Reshaping a nanobody against a glycoside hydrolase family 13 N-terminal domain protein

Let us begin with the surface our binder covered: a patch of strands and loops where aromatic and aliphatic side chains lay among charged ones. It belonged to a glycoside hydrolase family 13 N-terminal domain-containing protein from Desulfobulbaceae, and the binder was a 125-residue nanobody. All structures and outcomes here were computed, with none measured.

The target, possibly one domain of the full protein: MKRVFCLCVGVTLLSGCASHSCRVEGGTLTLLLDRPGAAQVALAISLDRFTPRPAHRTSDAWAVSVPAGASFRYFYLVDNQVFLPDCRLREQDDFGAWNCVYEPEL

The starting nanobody: EVQLVESGGGLVQPGGSLRLSCAASGFTISTYRMAWFRQAPGKEREGVSGIITVINLTYYADSVKGRFTISSDNAKNTVYLQMNSLRPEDTAVYYCARPNDDYPLFRKPEYVDYWGKGTLVTVSS

In silico complex, binder last:
């Protein structure tokens, strides 16, 4: 069975950067953030007006799952502060703030 | 029925301050994005500040950054705009708005679901 990987990886400078990735399996999108020093991580997505979705810590990363079927804009909250990972697709809103974009593959 | 009622407008000298209030009814602001727009005479209505209330994430047009502060009081179901260091070019009717959830845009009037009545702010000597 082939997995579709949505990998959003960028080169980050020094200790201020974190790896970000995603996986799609069986209609579920799992987003992963490598922030081992964080006390809490949440995902905010446009589909529910950026209501925080808590991530849980795994052995490798912070993980949070959402349905994979729709496009959305997102960012993380790392210790209650906005964090924009080095995602592959980005969009600037009309106040000039950047959001990551998830687009389902067809 | 959704209603947005602004108050706190008036005449103020350059360098002065005003605090606008927007009392919301018919919905709970804590689950919506909210915005302040303004319209100067002869100009298009434009969003100048926005807030994602559930996470208290705030946005500002460049022309007002550092001078204006949007905030919310969820217990009072009210959004505020603190306006400091006012300039004559801030003269406008200010509108409270609930933007449409389906679009990433906060600043375009065509993407607003509900408007307040407006409150006039005049900055003049």
């Amino acid at each position: 069975m082939k997995r579709v990987f949505c990998l959003c990886v960028g080169v980050t400078l020094l200790s201020g950067c974190a790896s970000h990735s995603c996986r799609v399996e069986g209609g579920t999108l799992t987003l992963l953030l490598d922030r081992p020093g964080a006390a809490q991580v949440a995902l905010a997505i446009s589909l529910d007006r950026f209501t925080p979705r808590p991530a849980h810590r795994t052995s490798d990363a912070w993980a949070v799952s959402v349905p994979a079927g729709a496009s959305f804009r997102y960012f993380y909250l790392v210790d209650n502060q906005v964090f924009l990972p080095d995602c592959r697709l980005r969009e600037q809103d009309d106040f000039g703030a950047w959001n990551c974009v998830y687009e389902p593959e067809l | 029925e959704v209603q947005l009622v602004e108050s706190g407008g008036g005449l103020v000298q350059p360098g002065g301050s005003l605090r606008l209030s927007c009392a919301a009814s018919g919905f709970t602001i804590s689950t919506y994005r909210m915005a302040w727009f303004r319209q100067a005479p002869g100009k298009e209505r434009e969003g100048v500040s926005g807030i994602i209330t559930v996470i208290n994430l705030t946005y500002y047009a460049d022309s007002v950054k550092g001078r204006f502060t949007i905030s919310s009081d969820n217990a009072k179901n009210t959004v505020y705009l603190q306006m400091n260091s006012l300039r004559p070019e801030d003269t406008a009717v200010y509108y409270c708005a609930r933007p449409n959830d389906d679009y990433p845009l906060f600043r375009k009037p065509e993407y607003v679901d509900y408007w307040g009545k407006g409150t006039l702010v005049t900055v003049s000597s």

I number residues sequentially along each chain, without an antibody scheme. At the start, the binder's T31 and Y32 in CDR1 and D101 in CDR3 met the target's R49. CDR2 lay across the target's F50, P52, F75, V82, F95 and A97, while binder residues 105 to 107 in CDR3 met the target's D94 and F95. In each round, a script made changes to the best design so far, which I call the template.

Round 1. With V54G+F106I+R107G, predicted affinity for the target fell sharply. V54 had rested on the target's P52, while F106 and R107 had packed against its F95 and hydrogen-bonded through their backbones to its D94. The variant could not be placed reliably. Glycine removes packing surface and loosens loops, which may explain the loss.

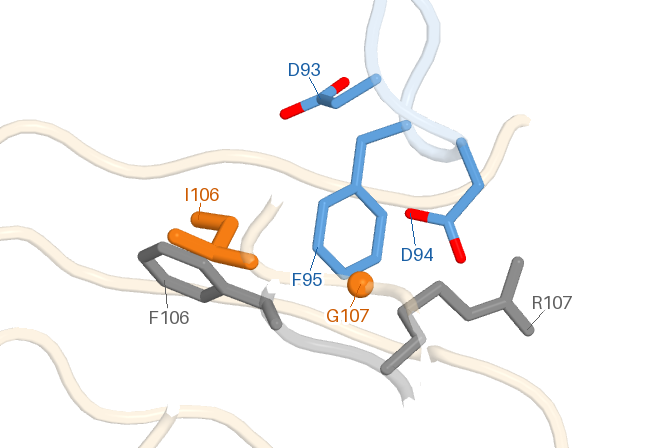
R107G and F106I beside target D93, D94 and F95, with old side chains in gray, new ones in orange and target residues in blue. Each close-up shows one of several predicted models, with close polar atoms joined by dashes; the text goes by what most predictions agree on, which may be fewer bonds.

Round 2. Y32R+F106L+R107Y was predicted to make a worse binder. R32 brought a positive charge close to the target's positive R49, and L106 lost both the bond to target D94 and the packing on F95. Y107 kept its backbone bond to D94 but no longer packed there. The binder's K108 picked up contact with D94, apparently too little to compensate.

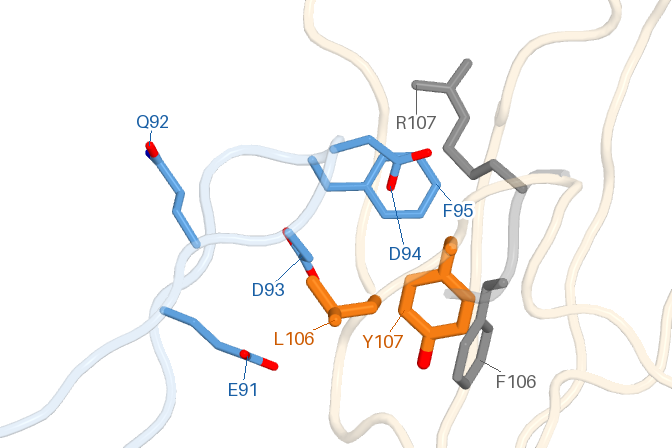
R107Y and F106L with target residues E91 through F95.

Round 3. Basically, T31I+Y32D+R107Y pushed modelled binding far downward. You might expect an aspartate to suit the target's R49, which T31 and Y32 had both touched. But no dependable binding arrangement emerged, so I cannot separate the CDR1 changes from the loss of the binder's R107.

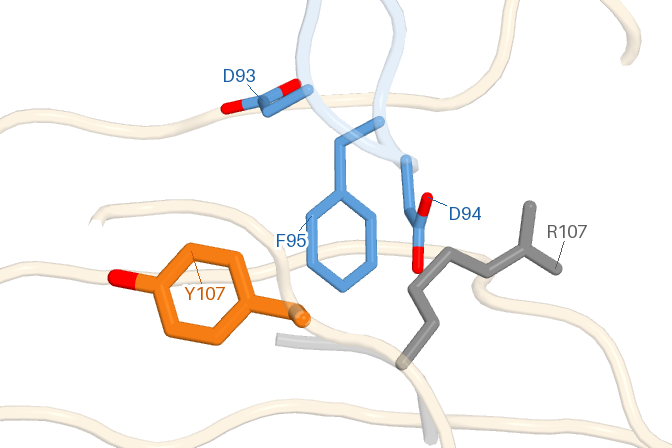
R107Y near target D93, D94 and F95.

Round 4. Following T31W+I55F+R107H, predicted binding was greatly reduced. I55 had sat against the target's P52 and F75, and the backbone of T31 had bonded to its R49. Larger rings may have crowded those spots, and histidine lacks arginine's reach, but the new complex was too uncertain to tell.

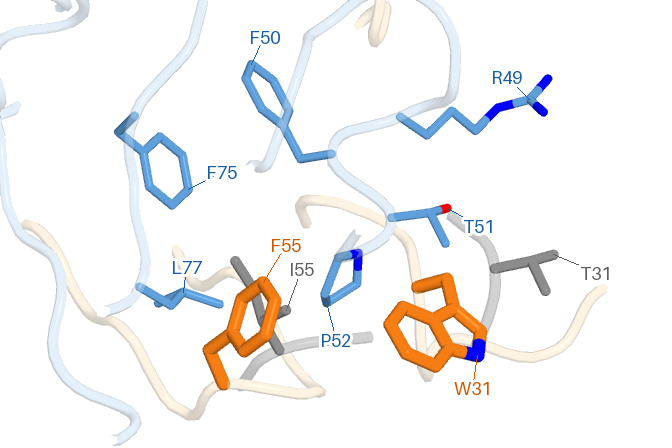
I55F and T31W with target R49, F50, T51, P52, F75 and L77.

Round 5. With I29F+L105F+R107K, computed affinity fell, and the starting design remained the template. Position 29 in CDR1 had no lasting contact before or after. F105 still leaned on the target's D94, and K107 reproduced arginine's contacts with D94 and F95. The binder's P104 even gained packing on target E91 and D93, so the contacts did not explain the decline.

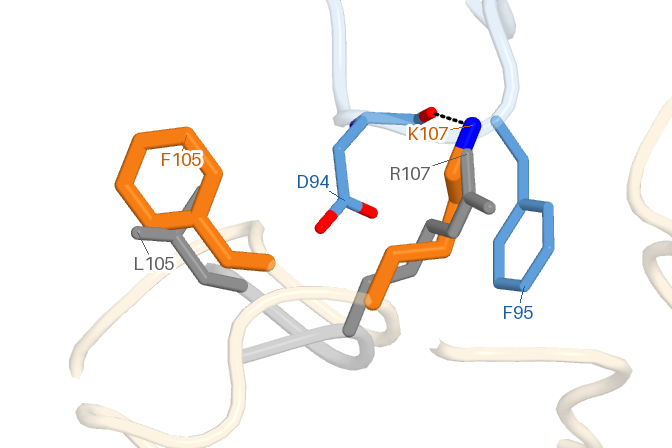
R107K and L105F beside target D94 and F95.

Round 6. T31S+P104V+L105R gave what was expected to be a better binder, and it became the template. P104 in CDR3 had only grazed the target, whereas V104 packed against its E91 and made a backbone-to-backbone hydrogen bond with its D94. Replacing proline frees the backbone and restores an amide hydrogen, which could have allowed that pairing. S31 and R105, meanwhile, were left just brushing target R49 and D94, respectively.

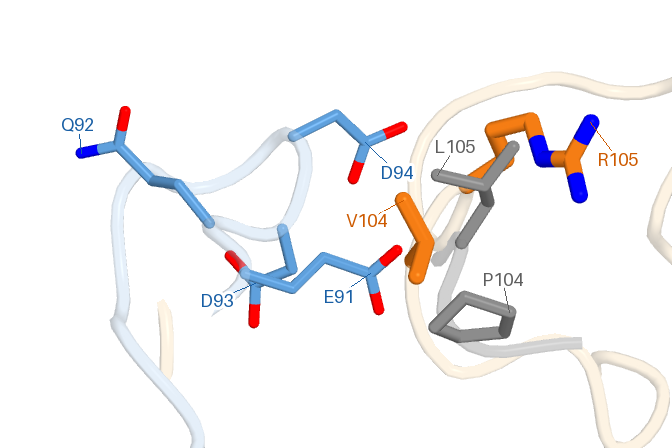
P104V and L105R with target E91, Q92, D93 and D94.

Round 7. Basically, V54I+T58P+F106M pushed predicted binding upward, and all three changes were carried forward. M106 kept the backbone bond to the target's D94 and the packing on F95, and reached D93 too, perhaps because methionine bends where a ring cannot. In CDR2, I54 touched the target's P52 as valine had, and position 58 still made no steady contact. No change could be credited alone.

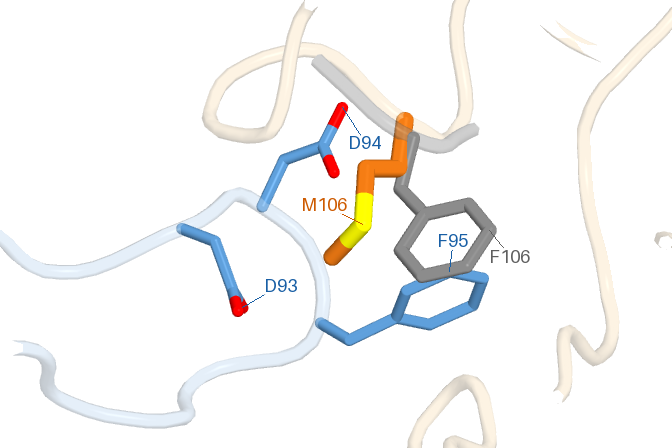
F106M beside target D93, D94 and F95.

Round 8. Following Y32S+I54L+D101S, modelled binding was severely reduced. Y32 and D101 had both pressed against the target's R49, with D101 forming a salt bridge, and I54 had touched its P52. The variant found no convincing position on the target. Two small, neutral serines probably offered the arginine too little.

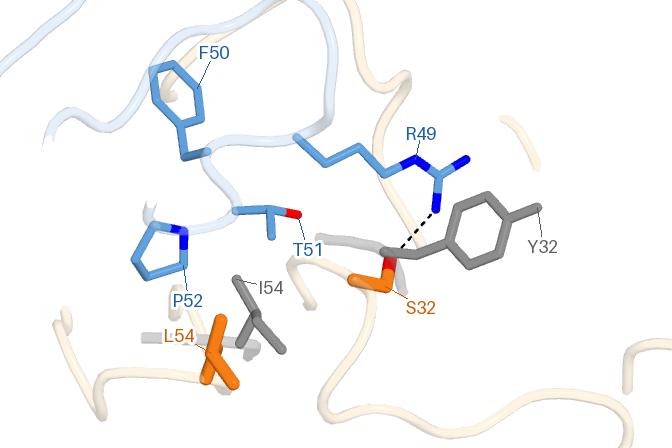
I54L and Y32S with target R49, F50, T51 and P52.

Round 9. With Y32F+I52L+Y59K, expected affinity dropped. F32 and L52 preserved the packing on target R49 and F50, respectively. K59 stayed on the target's F95 and gained a salt bridge to D93, but gave up A97. Elsewhere, I54 slid from target P52 to T51, L57 left target F75, and V104 lost its backbone bond. The new charge pair seemingly did not repay those disturbances.

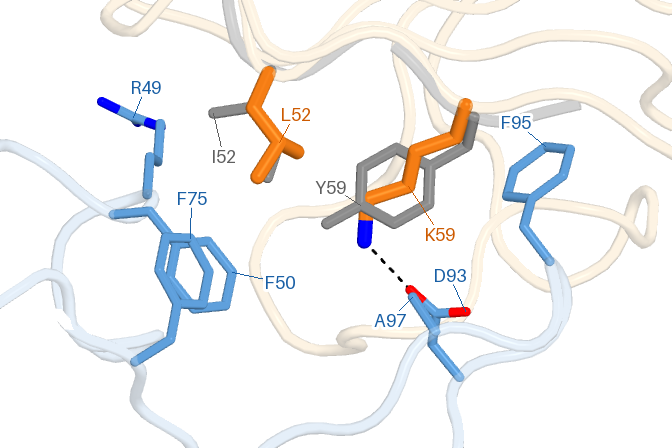
Y59K and I52L among target R49, F50, F75, D93, F95 and A97.

Round 10. D101E+M106F+R107L was computed to be a far worse binder. The template's salt bridge to target R49 and its hold on target D93, D94 and F95 gave way to a complex that could not be modelled with confidence. The starting design had accommodated F106, so I suspect the longer acid at 101 or the uncharged leucine at 107.

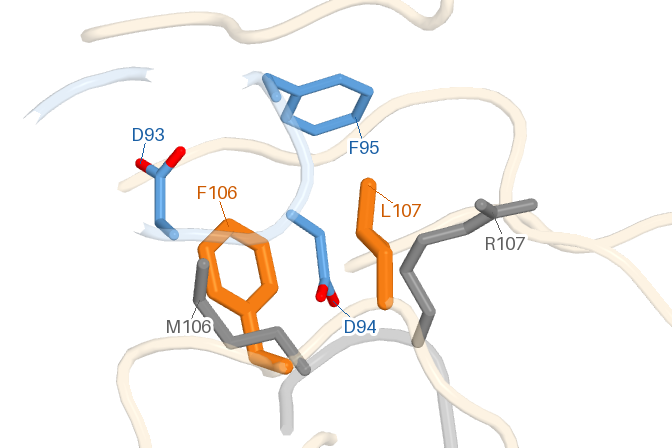
R107L and M106F near target D93, D94 and F95.

Round 11. Basically, S31P+Y32W+R107K moved predicted binding almost nowhere, and the template stayed. P31 skimmed the target's R49 as serine had, W32 packed against it, and K107 kept arginine's contacts with target D94 and F95. The binder's I54 and A61 gained target T51 and F95, respectively, while Y59 lost target A97. Another aromatic at 32 and another long cation at 107 looked tolerable, at least together.

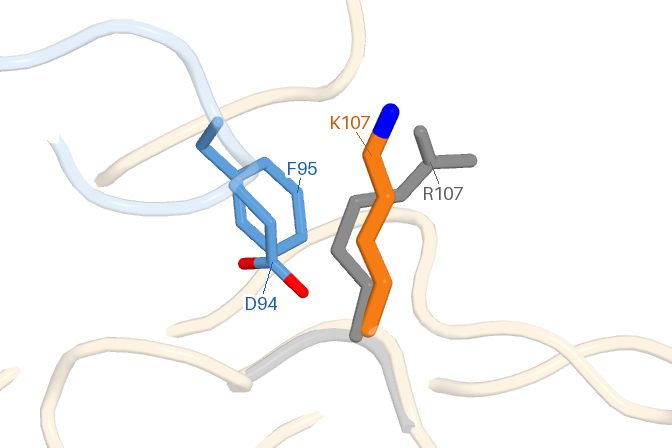
R107K beside target D94 and F95.

Round 12. Following G50A+I52L+L57K, all in CDR2, computed binding was enhanced, giving us a new template. A50 packed against the target's F95, which glycine had hardly reached, so its methyl group may have filled a small gap. L52 stayed on the target's F50. K57 kept leucine's contacts with target F75 and V82, a reminder that lysine has a long hydrocarbon stem beneath its charge.

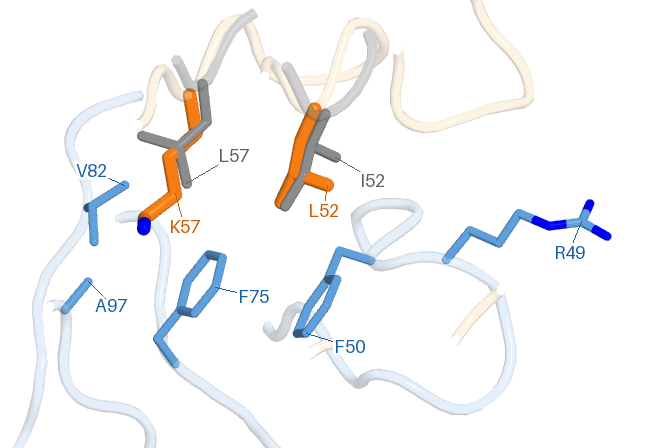
L57K and I52L with target R49, F50, F75, V82 and A97.

Round 13. With Y32V+Y59L+Y103V, modelled affinity fell. V32 scarcely reached the target's R49, and L59 held its F95 but lost A97. In CDR3, Y103 had covered target S46 and F50, whereas valine touched F50 and R73. The smaller side chains probably could not replace the broad faces of the tyrosines.

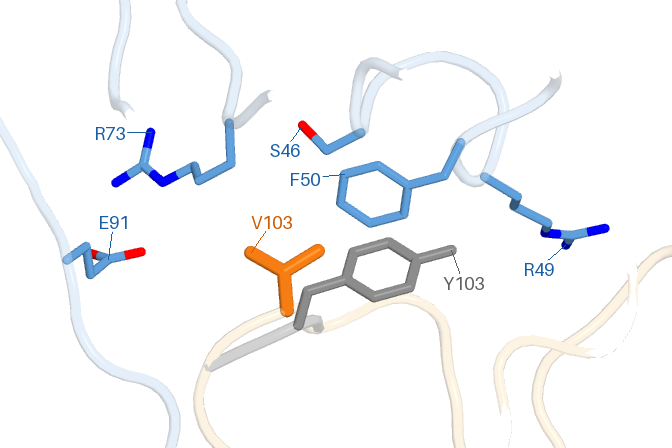
Y103V among target S46, R49, F50, R73 and E91.

Round 14. Y103G+V104P+R105S made a much worse binder by prediction. G103 and P104 merely brushed the target's R73, losing the packing on S46, F50 and E91 and the backbone pairing with D94. S105 and R107 gained hydrogen bonds to target D94, but M106 lost its hold on D93, D94 and F95. Glycine followed by proline likely reshaped this stretch of CDR3.

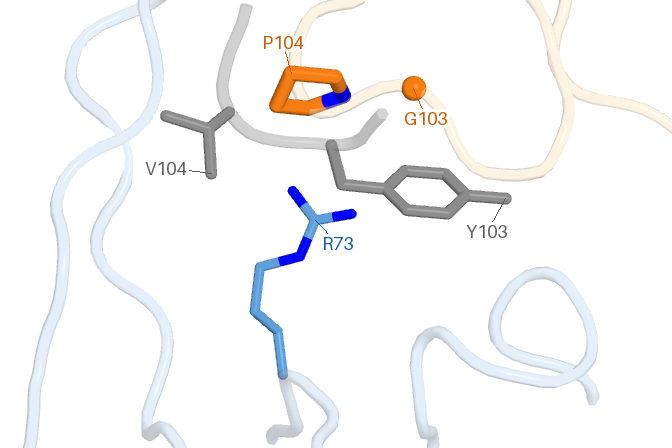
Y103G and V104P near target R73, with the old binder laid onto the new pose.

Round 15. Basically, K57I+D101E+V104R pushed expected binding steeply downward. I57 kept the target's V82 but lost F75, and E101 kept the salt bridge to target R49 without packing against it. R104 gained a salt bridge to the target's E91, but also came near its positive R73. Lost packing and repulsion may have outweighed the added attraction.

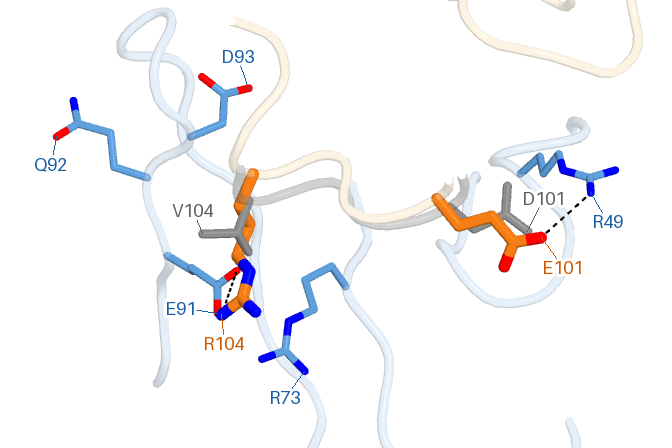
V104R and D101E with target R49, R73, E91, Q92 and D93.

Round 16. Following L52S+K57E+D101N, predicted binding was drastically reduced. The old residues had covered the target's F50, F75, V82 and R49, and the variant yielded no trustworthy pose to compare. Plausibly, serine and glutamate suited the hydrophobic surface poorly, while neutral asparagine could not maintain the salt bridge.

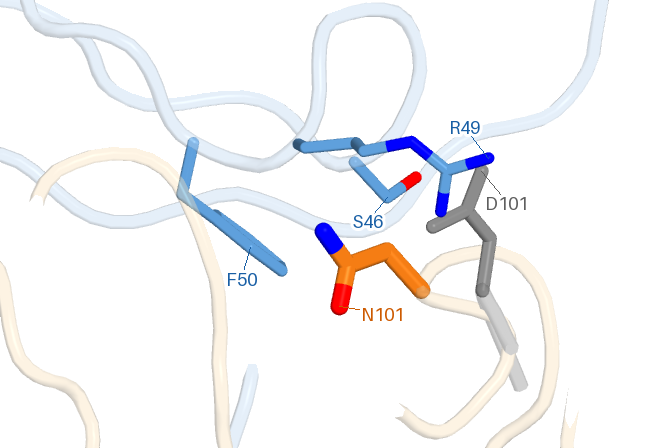
D101N near target S46, R49 and F50.

Round 17. With A50M+L52Y+Y103F, computed affinity fell a long way. M50 still met the target's F95 and Y52 its F50, while F103 kept target F50 but traded S46 for R73. Beyond the changed sites, K57 lost target F75 and D101 stopped packing on target R49. My inference is that extra bulk in CDR2 shifted the binder, though the missing hydroxyl at 103 may also have mattered.

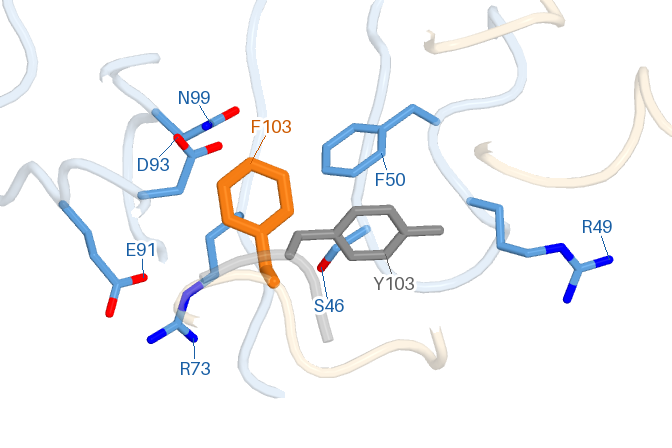
Y103F among target S46, R49, F50, R73, E91, D93 and N99.

Round 18. Y32S+K57V+R105F was modelled as a much poorer binder. S32 made only glancing contact with the target's R49, and V57, like isoleucine earlier, touched its V82 but missed F75. F105 stayed as marginal to target D94 as arginine had been, so the shortened side chains at 32 and 57 were the likelier causes.

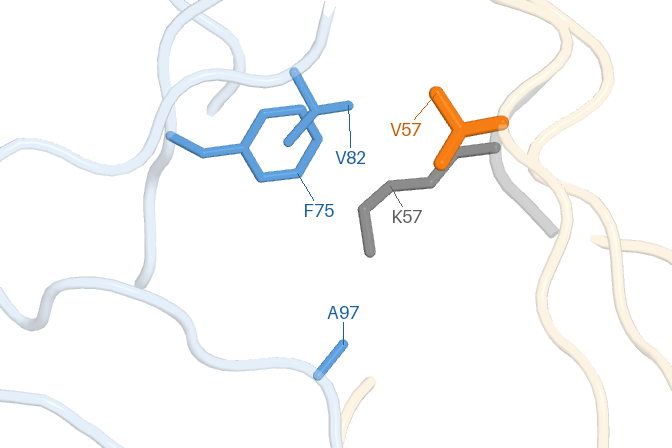
K57V beside target F75, V82 and A97.

Round 19. Basically, S31R+D101S+V104E pushed predicted binding downward. R31 gained a backbone hydrogen bond to the target's R49 but set a like charge beside it, while S101 touched R49 without a salt bridge. E104 kept the backbone pairing with target D94 and moved its packing from E91 to R73. The poorer charge balance around R49 was a plausible cause.

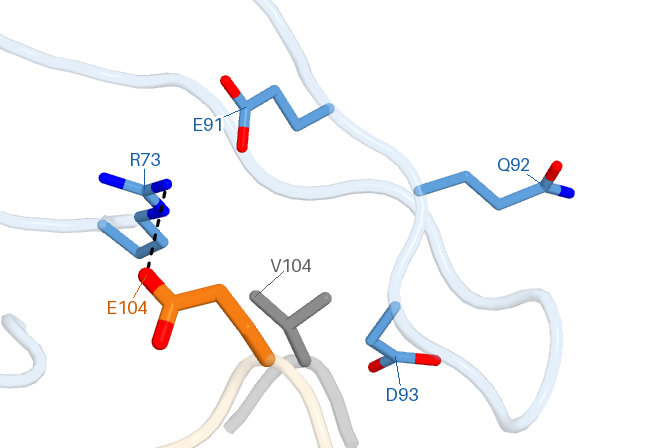
V104E with target R73, E91, Q92 and D93.

The best design overall was therefore the template from round 12, combining T31S+P104V+L105R, V54I+T58P+F106M and G50A+I52L+L57K. It was predicted to bind far better than the start, and its interface was modelled with confidence.

Its sequence: EVQLVESGGGLVQPGGSLRLSCAASGFTISSYRMAWFRQAPGKEREGVSAILTIINKPYYADSVKGRFTISSDNAKNTVYLQMNSLRPEDTAVYYCARPNDDYVRMRKPEYVDYWGKGTLVTVSS

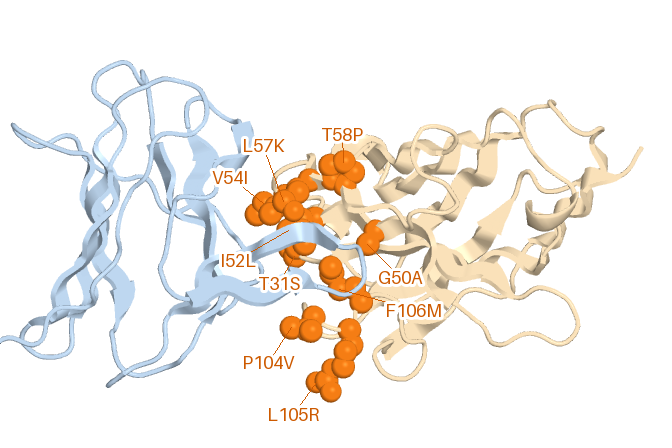
The whole final complex, with the target in pale blue, the binder in pale orange and side chains that differ from the start as orange spheres.

So what did this target want? Changes always came in threes, so preferences at single positions remain inferences. Around the target's R49, the predictions favored an aromatic ring at binder position 32 and aspartate at 101, with the binder's Y103 covering target S46 and F50.

Across CDR2, they favored closely fitted packing: alanine at 50 and tyrosine at 59 on target F95, leucine at 52 on target F50, and isoleucines at 54 and 55 over target T51, P52, F75 and L77. Position 57 did best with a side chain that reached both target F75 and V82, as lysine did.

Along the target's E91 to F95, they favored backbone hydrogen bonds from CDR3 to D94, supported by valine at 104, methionine at 106 and a long, positive side chain at 107.

They argued against glycine at these packing positions, proline at 104, beta-branched residues at 57, added bulk at 50 and 52 together, new positive charge beside the target's R49, and any of the tested replacements for the binder's D101. Designs that gained a salt bridge while giving up existing packing were predicted to bind less well.